Interviewer: The target is a nuclear transport factor 2 family protein from Mycobacteriales. Residues are numbered sequentially along each chain.
Target sequence: MTLDLRHIASMFYDAVAGGDVPALREVVSSSFAEDAWLRRPESLPGGGVCDGRDHILAFMEKAVGKVPLVVRAIDVNGAGTEAYAHIEITLGETSTSALEWWSYAGGQVVSVKAFYWDTAAMVGAG
Starting VH and VL sequences: VH: EVQLVESGGGLVQPGGSLRLSCAASGFAISEYIMHWVRQAPGKGLEWVAYINTDDGGTDYADSVKGRFTISADTSKNTAYLQMNSLRAEDTAVYYCSRNRRETGKPFLLKYWGQGTLVTVSS VL: DIQMTQSPSSLSASVGDRVTITCRASQAIDDKLAWYQQKPGKAPKLLIYAADILKSGVPSRFSGSGSGTDFTLTISSLQPEDFATYYCQSYYDGATFGQGTKVEIK

Backbone model:
């Protein structure tokens, strides 16, 4: 049974926001392509590319319960192949809005790209 | 199921040519960077070439530049390695591999075919 | 030009042994290090990438560590199916493989 992109993204964000490691593991393991990738700005701690589902899971398991987030909207294109999530996140003591661009093909998530409104603030005193 | 099947290997004289094929199934090569890696008998692994099927961009190991040409036919879901001016040191099992485009690290080789043997001998 | 040096070149071990293989890069490669297992007549199989990320389906007795220039593959309790040749690979600025470590049954 394949889930659509909106449902996958919603489950992912619910797991992260709720600190639910088993739920995060399930959604990533069942719905992400084995060679999926996740990209965050290089300047951030842990930034750059997570290359593969296993890498994404290891990275996100460290973040679950430590990254407060609020989902403001998830917008999916008509074909169900691209989603744009508008979220608010807190890294350490600093908060910013972000846009996360999801891509989906062959019944699986193939990529997630994070764009932070204020990446400089997330790095530190910048 | 992801599969990569190499073919076209065989015995060839020095100075000769061969064309290797890598037939892909379970995925569209148009979504990937395709690679060739070789292993001389009893030796280690050596990367040979890649092609980015999006823009046709290629790169080659110094040992094969000017002699080998990598190409792809997305309509046949097949990558190719045209090997010219073959030398004894080109004797190896040739494997194809893939990496998803857009990762920024095209050299992490997660999937491999079973290989095809090329023997260059007089 | 990144060069990868593996140690040892070969080793003999018994089922149940703890096995450690090291790999040193000629320059810093961050965590862009992969480990492969290869059995005779077969293609290499990816075990670990990003220095310590276990590929799905690889047994938990395999682990990786290190960053920068010095990396280690550990098999905590060697099993019969683990007798093989192991290769490290940098993917920092190209694909460069170590010369391999053959793990043989004692």
């Amino acid at each position: 049974m394949t889930l659509d992109l909106r449902h996958i993204a919603s489950m992912f964000y619910d797991a992260v926001a709720g600190g639910d490691v088993p739920a995060l593991r399930e959604v990533v393991s069942s719905s992400f392509a084995e060679d999926a990738w996740l990209r965050r700005p290089e300047s951030l701690p842990g930034g750059g590319v997570c290359d593969g589902r296993d890498h994404i899971l290891a990275f996100m398991e460290k973040a679950v319960g430590k990254v407060p987030l609020v989902v403001r909207a998830i917008d999916v294109n008509g074909a169900g192949t691209e989603a744009y999530a508008h979220i608010e996140i807190t890294l350490g003591e600093t908060s910013t809005s972000a846009l996360e661009w999801w891509s989906y093909a062959g019944g699986q998530v193939v990529s997630v790209k994070a764009f932070y409104w204020d990446t400089a603030a997330m790095v530190g005193a910048g | 199921e992801v599969q990569l099947v190499e073919s076209g290997g065989g015995l060839v004289q020095p100075g000769g040519s061969l064309r290797l094929s890598c037939a892909a199934s379970g995925f569209a090569i148009s979504e990937y960077i395709m690679h060739w890696v070789r292993q001389a008998p009893g030796k280690g692994l050596e990367w040979v070439a890649y092609i980015n099927t999006d823009d046709g961009g290629t790169d080659y190991a110094d040992s094969v530049k000017g002699r080998f040409t990598i190409s792809a036919d997305t309509s046949k879901n097949t990558a190719y390695l045209q090997m010219n001016s073959l030398r004894a040191e080109d004797t190896a099992v040739y494997y194809c591999s893939r990496n998803r485009r857009e990762t920024g690290k095209p050299f992490l080789l997660k999937y491999w075919g079973q290989g095809t043997l090329v023997t260059v001998s007089s | 030009d990144i060069q990868m040096t593996q140690s040892p070149s070969s080793l003999s071990a018994s089922v149940g042994d703890r096995v450690t293989i090291t790999c040193r890069a000629s320059q810093a490669i961050d965590d862009k290090l992969a480990w492969y297992q290869q059995k005779p007549g077969k293609a290499p199989k990816l075990l670990i990438y990003a220095a310590d990320i276990l590929k799905s389906g690889v047994p938990s007795r395999f682990s990786g560590s290190g960053s920068g220039t010095d990396f280690t593959l550990t098999i905590s309790s060697l099993q019969p199916e683990d007798f093989a040749t192991y290769y490290c690979q940098s993917y920092y600025d190209g694909a460069t493989f170590g010369q391999g470590t053959k793990v043989e049954i004692k």
The structures are computed models, and whether each change strengthens or weakens binding is likewise a computer prediction that no experiment has confirmed. Is the VH K110F variant predicted to bind the target more strongly?

Designer: Yes, it is predicted to bind more strongly. K110 sits in CDR-H3, where its side chain forms a salt bridge with target D51 and hydrogen-bonds to that residue's backbone. F110 gives up both and lies against target E34, D35 and G52 instead. Elsewhere, VH Y32 and R100 lose hydrogen bonds to D35, while VL Y49 gains contact with D51 and G52. A likely reason is that the flat aromatic ring covers more of this surface than the lysine did. K110F joins the parent sequence.

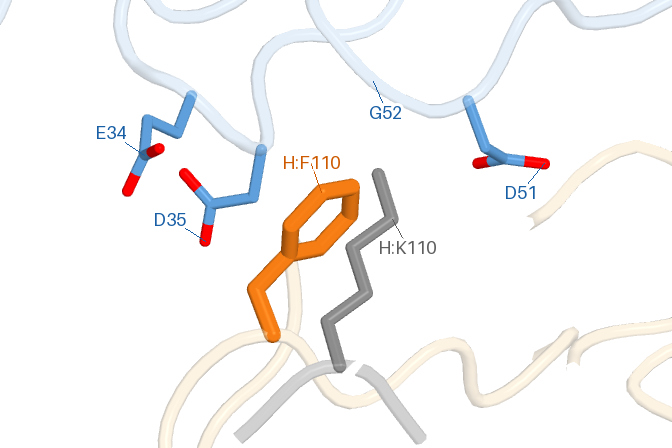
VH K110F, with the old side chain in gray, the new one in orange and target residues E34, D35, D51 and G52 in blue. Dashes in these pictures mark polar contacts in a single prediction; the discussion ignores those that don't recur across predictions.

Interviewer: With F110 in place, is VH T103L expected to increase the affinity of the binder for the target?

Designer: No; a decrease is expected. T103, also in CDR-H3, has only a marginal contact with target R39. L103 does little more, brushing R39 and K113. Both are positively charged, so a greasy leucine probably finds poor company there, whereas threonine is smaller and more polar. The parent sequence keeps T103.

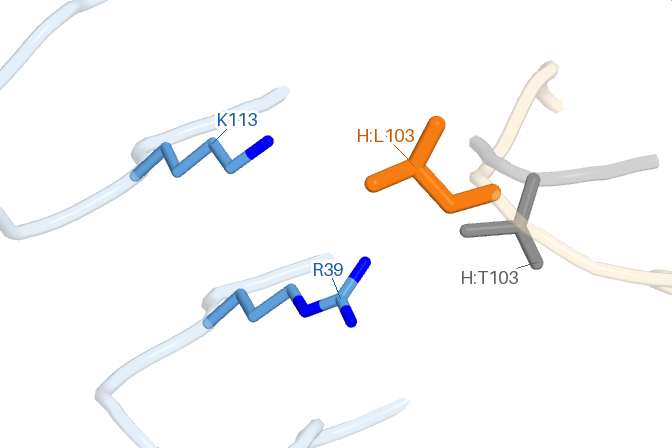
VH T103L beside target R39 and K113.

Interviewer: Give a verdict on VH R98N: tighter, looser, or same binding?

Designer: Looser, and by a wide margin in the prediction. R98 is a CDR-H3 residue that holds target D35 through a salt bridge. N98 makes no lasting contact with the target. VH Y32 picks up a hydrogen bond to D35, but F110 leaves G52 and VL Y49 loses its contacts with D54. The simplest inference is that uncharged asparagine cannot replace the attraction between arginine and an acidic residue. R98 stays.

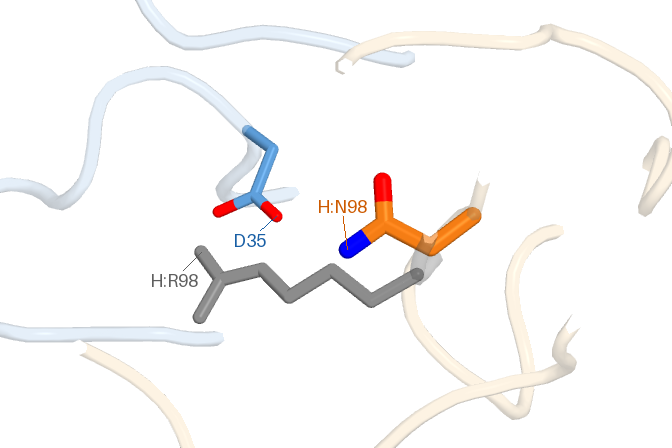
VH R98N beside target D35.

Interviewer: What happens to affinity for the target when VH R100Q is introduced into the binder?

Designer: Affinity holds roughly steady, according to the prediction. R100, in CDR-H3, rests against target D35, W37 and V110. Q100 keeps the first two, loses V110 and adds hydrogen bonds to D35, including one to its backbone. Nearby, VH E102 gains a salt bridge with target K113. The new polar contacts may simply offset the lost ones. With no predicted gain, R100 remains in the parent sequence.

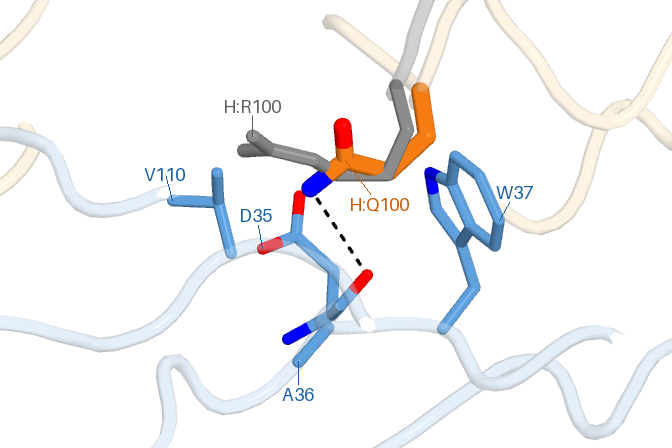
VH R100Q beside target D35, A36, W37 and V110.

Interviewer: True or false: VH R101M/L108K would cost the binder some of its binding to the target.

Designer: True, and the predicted loss is large. Both positions are in CDR-H3. R101 only grazes target W37, and M101 has no stable contact. L108 rests on target D51; K108 still does, and adds a salt bridge and a hydrogen bond to the D51 backbone. So the local contacts at 108 look richer, yet the variant fares badly. Other contacts disappear: F110 with G52, VL Y49 with D51, and VL K32 with the V49 backbone. Those losses may matter, but the pair was not separated, so neither substitution can be blamed alone. Neither is kept.

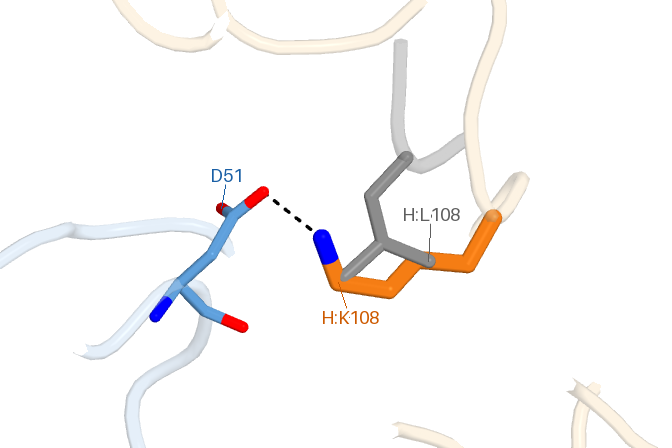
VH L108K beside target D51.

Interviewer: Is the VH E102D/VL Y49L variant predicted to bind the target more strongly?

Designer: Yes, it is predicted to bind more strongly. In CDR-H3, D102 keeps E102's contact with target W37. Y49 is a VL framework residue that touches target D51, G52, D54 and H55 and hydrogen-bonds with D54 and H55. L49 retains only the contact with H55. On contacts alone, that looks like a loss. There are small gains nearby, with VL I53 reaching A58 and VL K55 reaching E34, but they don't clearly explain the result, and the credit can't be divided. Both substitutions enter the parent sequence.

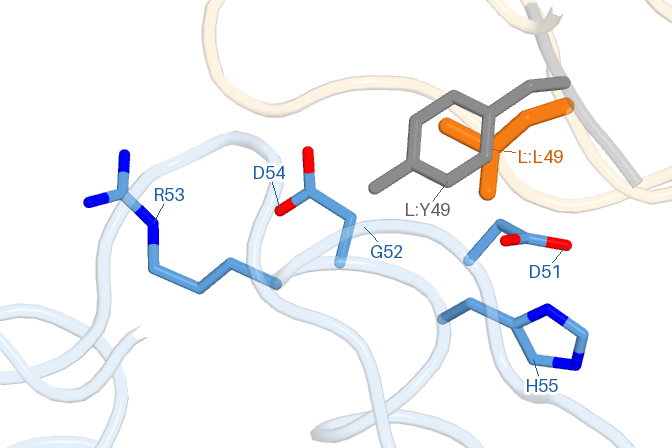
VL Y49L beside target D51, G52, R53, D54 and H55.

Interviewer: On that new parent, is VH L108Y/VL I53T expected to increase the affinity of the binder for the target?

Designer: No; a large decrease is expected. L108 makes only slight contact with target D51, while I53, in CDR-L2, nestles against target D54, H55 and A58. In the variant, the model cannot place either new side chain reliably, so no replacement contacts can be claimed. Swapping greasy isoleucine for smaller, more polar threonine plausibly weakens that patch, though the tyrosine could be equally responsible. The parent sequence keeps L108 and I53.

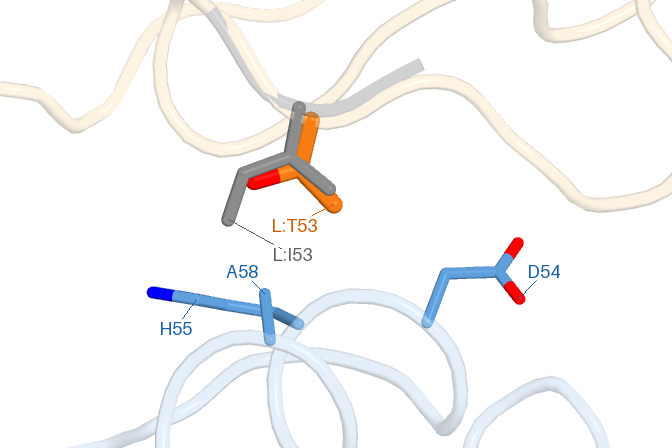
VL I53T beside target D54, H55 and A58.

Interviewer: Give a verdict on VH Y111H: tighter, looser, or same binding?

Designer: Same, or close to it, in the prediction. Y111 lies at the end of CDR-H3, hydrogen-bonding to target E34 and resting on E34 and D35. H111 only skims those two residues. The contacts would suggest some loss, and they don't explain why none is predicted. Perhaps this tyrosine contributes less than its contacts imply. Y111 stays in the parent sequence.

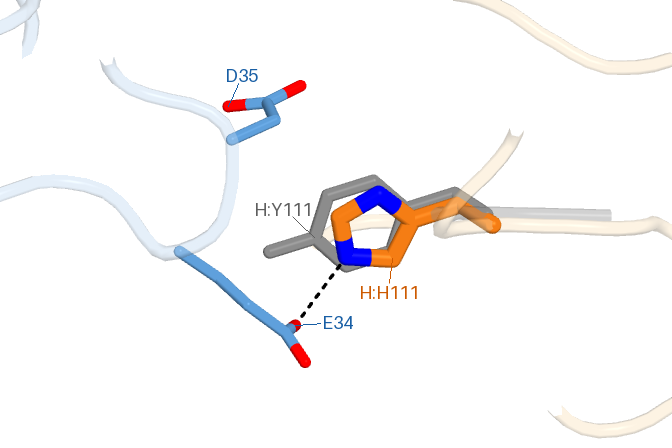
VH Y111H beside target E34 and D35.

Interviewer: What happens to affinity for the target when VL L49R is introduced into the binder?

Designer: Affinity falls sharply, according to the prediction. L49 is the framework leucine brought in earlier, and it sits against target H55. The model gives no trustworthy position for R49, so its contacts can't be described. A long, charged side chain is probably a poor substitute for a compact, greasy one here, even with acidic target residues close by. L49 stays.

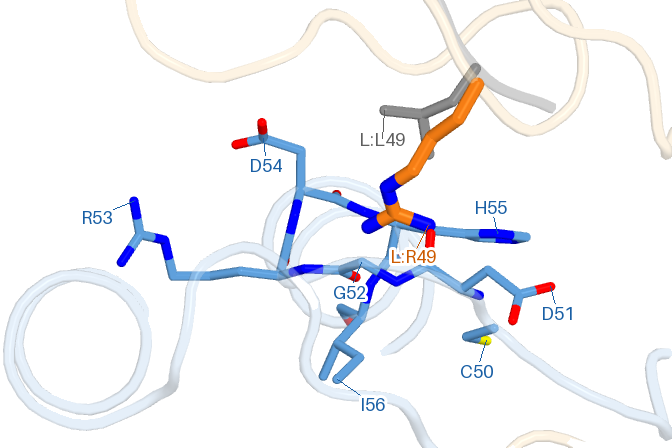
VL L49R, laid onto the earlier design's pose, beside target C50, D51, G52, R53, D54, H55 and I56.

Interviewer: True or false: VH R100H/P106R would cost the binder some of its binding to the target.

Designer: False; it is predicted to gain binding. Both residues are in CDR-H3. R100 rests on target W37 and V110; H100 drops V110 but stays on W37 and adds a hydrogen bond to it. P106 hardly meets target D51, whereas R106 forms a salt bridge with D51 and also covers V49. A positive charge facing an acidic residue is a reasonable explanation, but the two substitutions came together, so their shares are unknown. Some contacts are lost, including the Y111 hydrogen bond to E34. Both changes are carried forward.

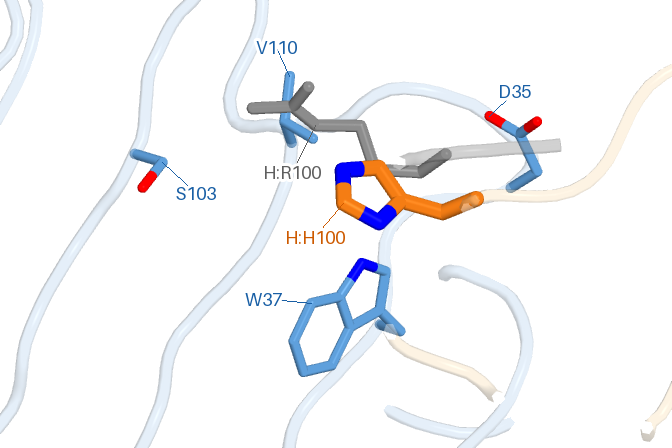
VH R100H beside target D35, W37, S103 and V110.

Interviewer: Building on that, is the VL S56F variant predicted to bind the target more strongly?

Designer: No, it is predicted to be comparable. S56 is in CDR-L2, and its backbone hydrogen-bonds to target D54. F56 makes the same backbone contact. Since that bond doesn't rely on the side chain, it makes sense that even a large aromatic replacement changes little. The parent sequence keeps S56.

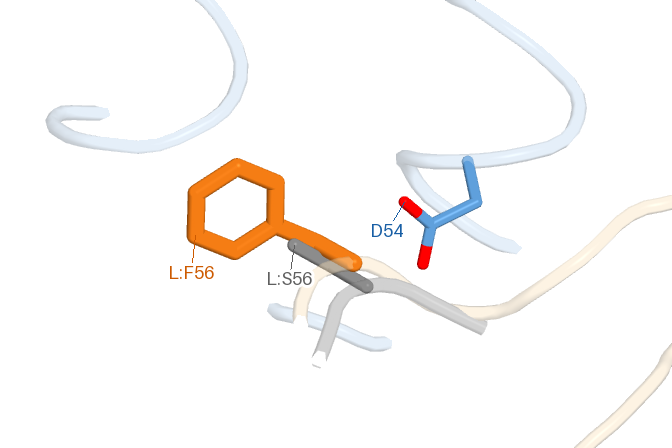
VL S56F beside target D54.

Interviewer: Is VH Y32W/F110L expected to increase the affinity of the binder for the target?

Designer: No; a large decrease is expected. Y32, in CDR-H1, makes light contact with target D35 and V110, and W32 settles more fully on both. L110 keeps F110's contacts with E34 and D35 but loses G52. There are gains elsewhere too, such as VH D102 forming a salt bridge with K113. One possible reading is that leucine lacks the flat ring that suits position 110, but this pair can't prove it. Y32 and F110 remain.

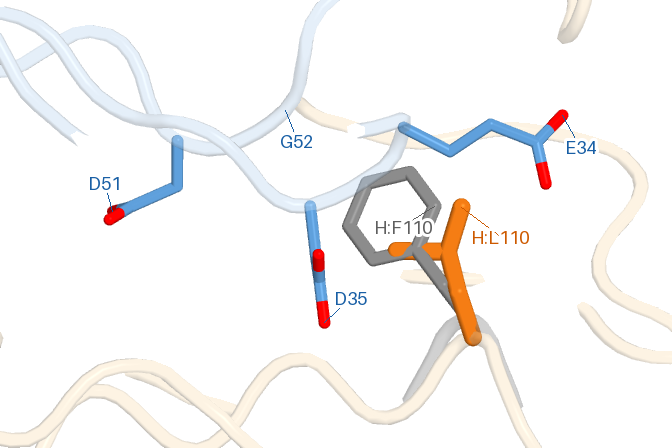
VH F110L beside target E34, D35, D51 and G52.

Interviewer: Give a verdict on VH Y32F/F110M: tighter, looser, or same binding?

Designer: Looser, again by a wide margin in the prediction. F32 keeps a faint contact with target D35 but not V110. M110 stays on E34 and D35 and, like leucine, loses G52. H100 also loses its hydrogen bond to W37, and VL L49 comes away from H55. Missing aromaticity at 110 would fit here too, although the change at 32 is mixed in. The parent sequence is unchanged.

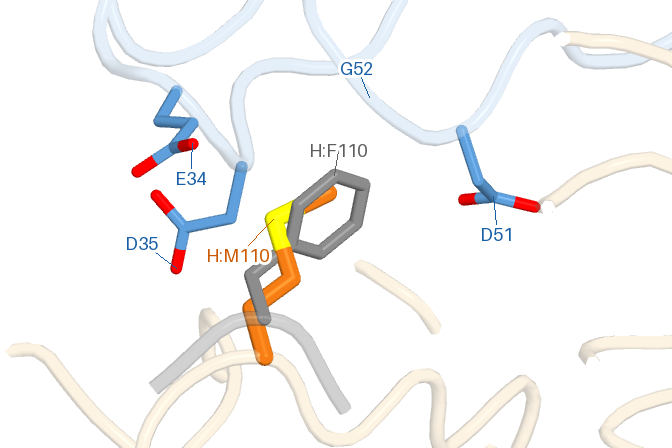
VH F110M beside target E34, D35, D51 and G52.

Interviewer: What happens to affinity for the target when VH Y111H/VL K55N is introduced into the binder?

Designer: Affinity falls, according to the prediction. H111 again only skims target E34 and D35, where Y111 rests on them. In CDR-L2, K55 has a salt bridge with E34, which N55 replaces with a hydrogen bond. Y111H alone made little predicted difference on an earlier parent, so the lost lysine charge is the likelier culprit. That stays tentative, because the background has changed since. Y111 and K55 are retained.

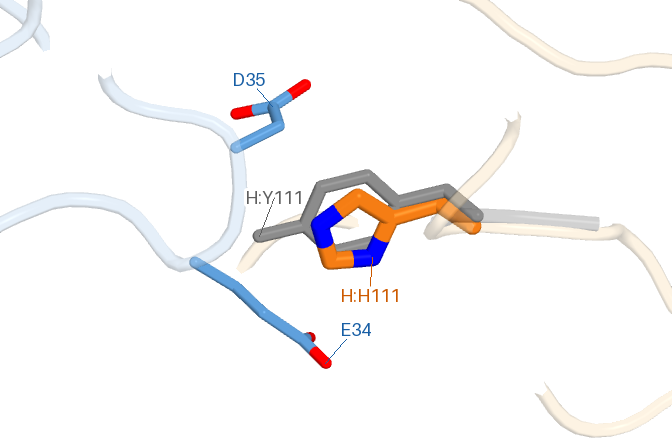
VH Y111H beside target E34 and D35.

Interviewer: True or false: VH F110Q would cost the binder some of its binding to the target.

Designer: True, and the predicted loss is large. Q110 hydrogen-bonds to the backbone of target E34 and still touches D35, but F110's fuller contact with E34, D35 and G52 is gone. This substitution stands alone, so the loss belongs to position 110. Polar glutamine probably can't make up for the aromatic surface. F110 stays.

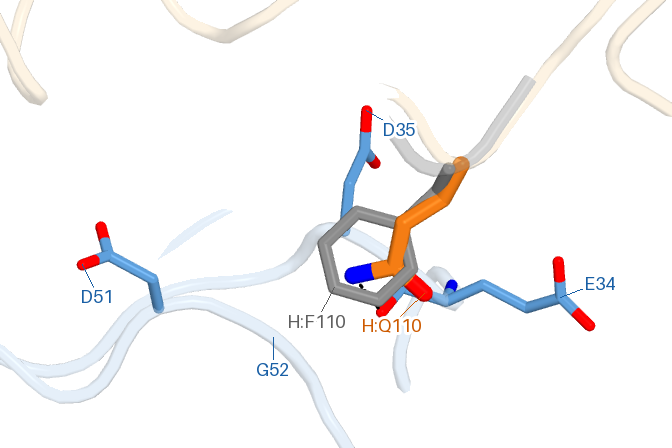
VH F110Q beside target E34, D35, D51 and G52.

Interviewer: Is the VL A50T variant predicted to bind the target more strongly?

Designer: No, it is predicted to be comparable. A50, in CDR-L2, scarcely meets target H55, while T50 hydrogen-bonds to it. The VH D102 backbone also gains a hydrogen bond to R39. These additions bring no predicted benefit, and the contacts don't say why. A50 remains.

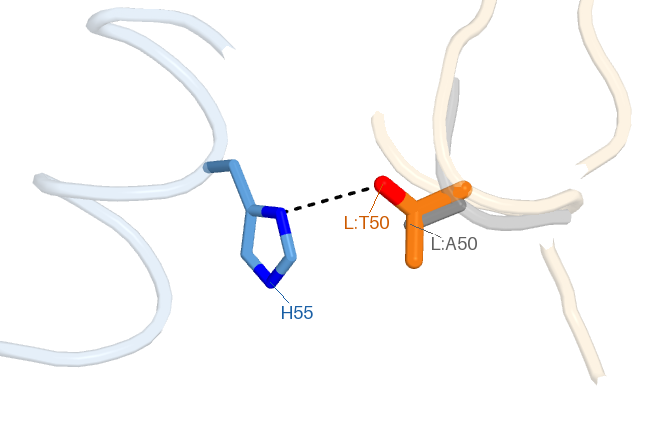
VL A50T beside target H55.

Interviewer: Which design is the overall best, then?

Designer: The parent sequence as it now stands, with VH K110F, E102D, R100H and P106R and VL Y49L. It is predicted to bind far more strongly than the starting design.
Final VH and VL sequences: VH: EVQLVESGGGLVQPGGSLRLSCAASGFAISEYIMHWVRQAPGKGLEWVAYINTDDGGTDYADSVKGRFTISADTSKNTAYLQMNSLRAEDTAVYYCSRNHRDTGKRFLLFYWGQGTLVTVSS VL: DIQMTQSPSSLSASVGDRVTITCRASQAIDDKLAWYQQKPGKAPKLLILAADILKSGVPSRFSGSGSGTDFTLTISSLQPEDFATYYCQSYYDGATFGQGTKVEIK

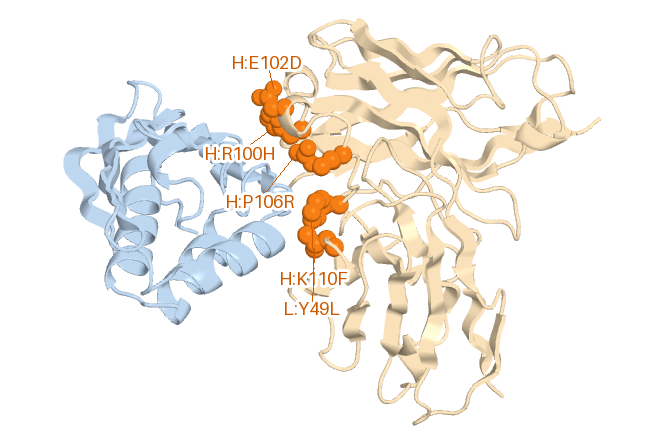
The final complex, with the target in pale blue, the binder in pale orange and the side chains that differ from the start as orange spheres.

Interviewer: What does this target want from a binder?

Designer: The predictions favor an aromatic side chain at VH 110, against target E34, D35 and G52. Phenylalanine improves on lysine, glutamine alone is much worse, and the leucine and methionine variants also fall, though each carried a second change. They favor positive charge facing the acidic residues: VH R98 toward D35 most clearly, with R106 toward D51 and VL K55 toward E34 supported only by paired changes.

At VH 100, which meets W37, arginine and glutamine look equivalent, and histidine arrived in a winning pair. VH 103 favors threonine over leucine. On the light chain, keep a compact, greasy residue at 49 and avoid arginine there; isoleucine at 53 is a sensible but unproven choice. VL 50 and 56 tolerate the changes tried, as does VH 111 when changed alone.

Above all, avoid judging a substitution by its new contacts alone. L108K came with a new salt bridge in a variant predicted to be far weaker, while Y49L shed contacts in one predicted to be stronger.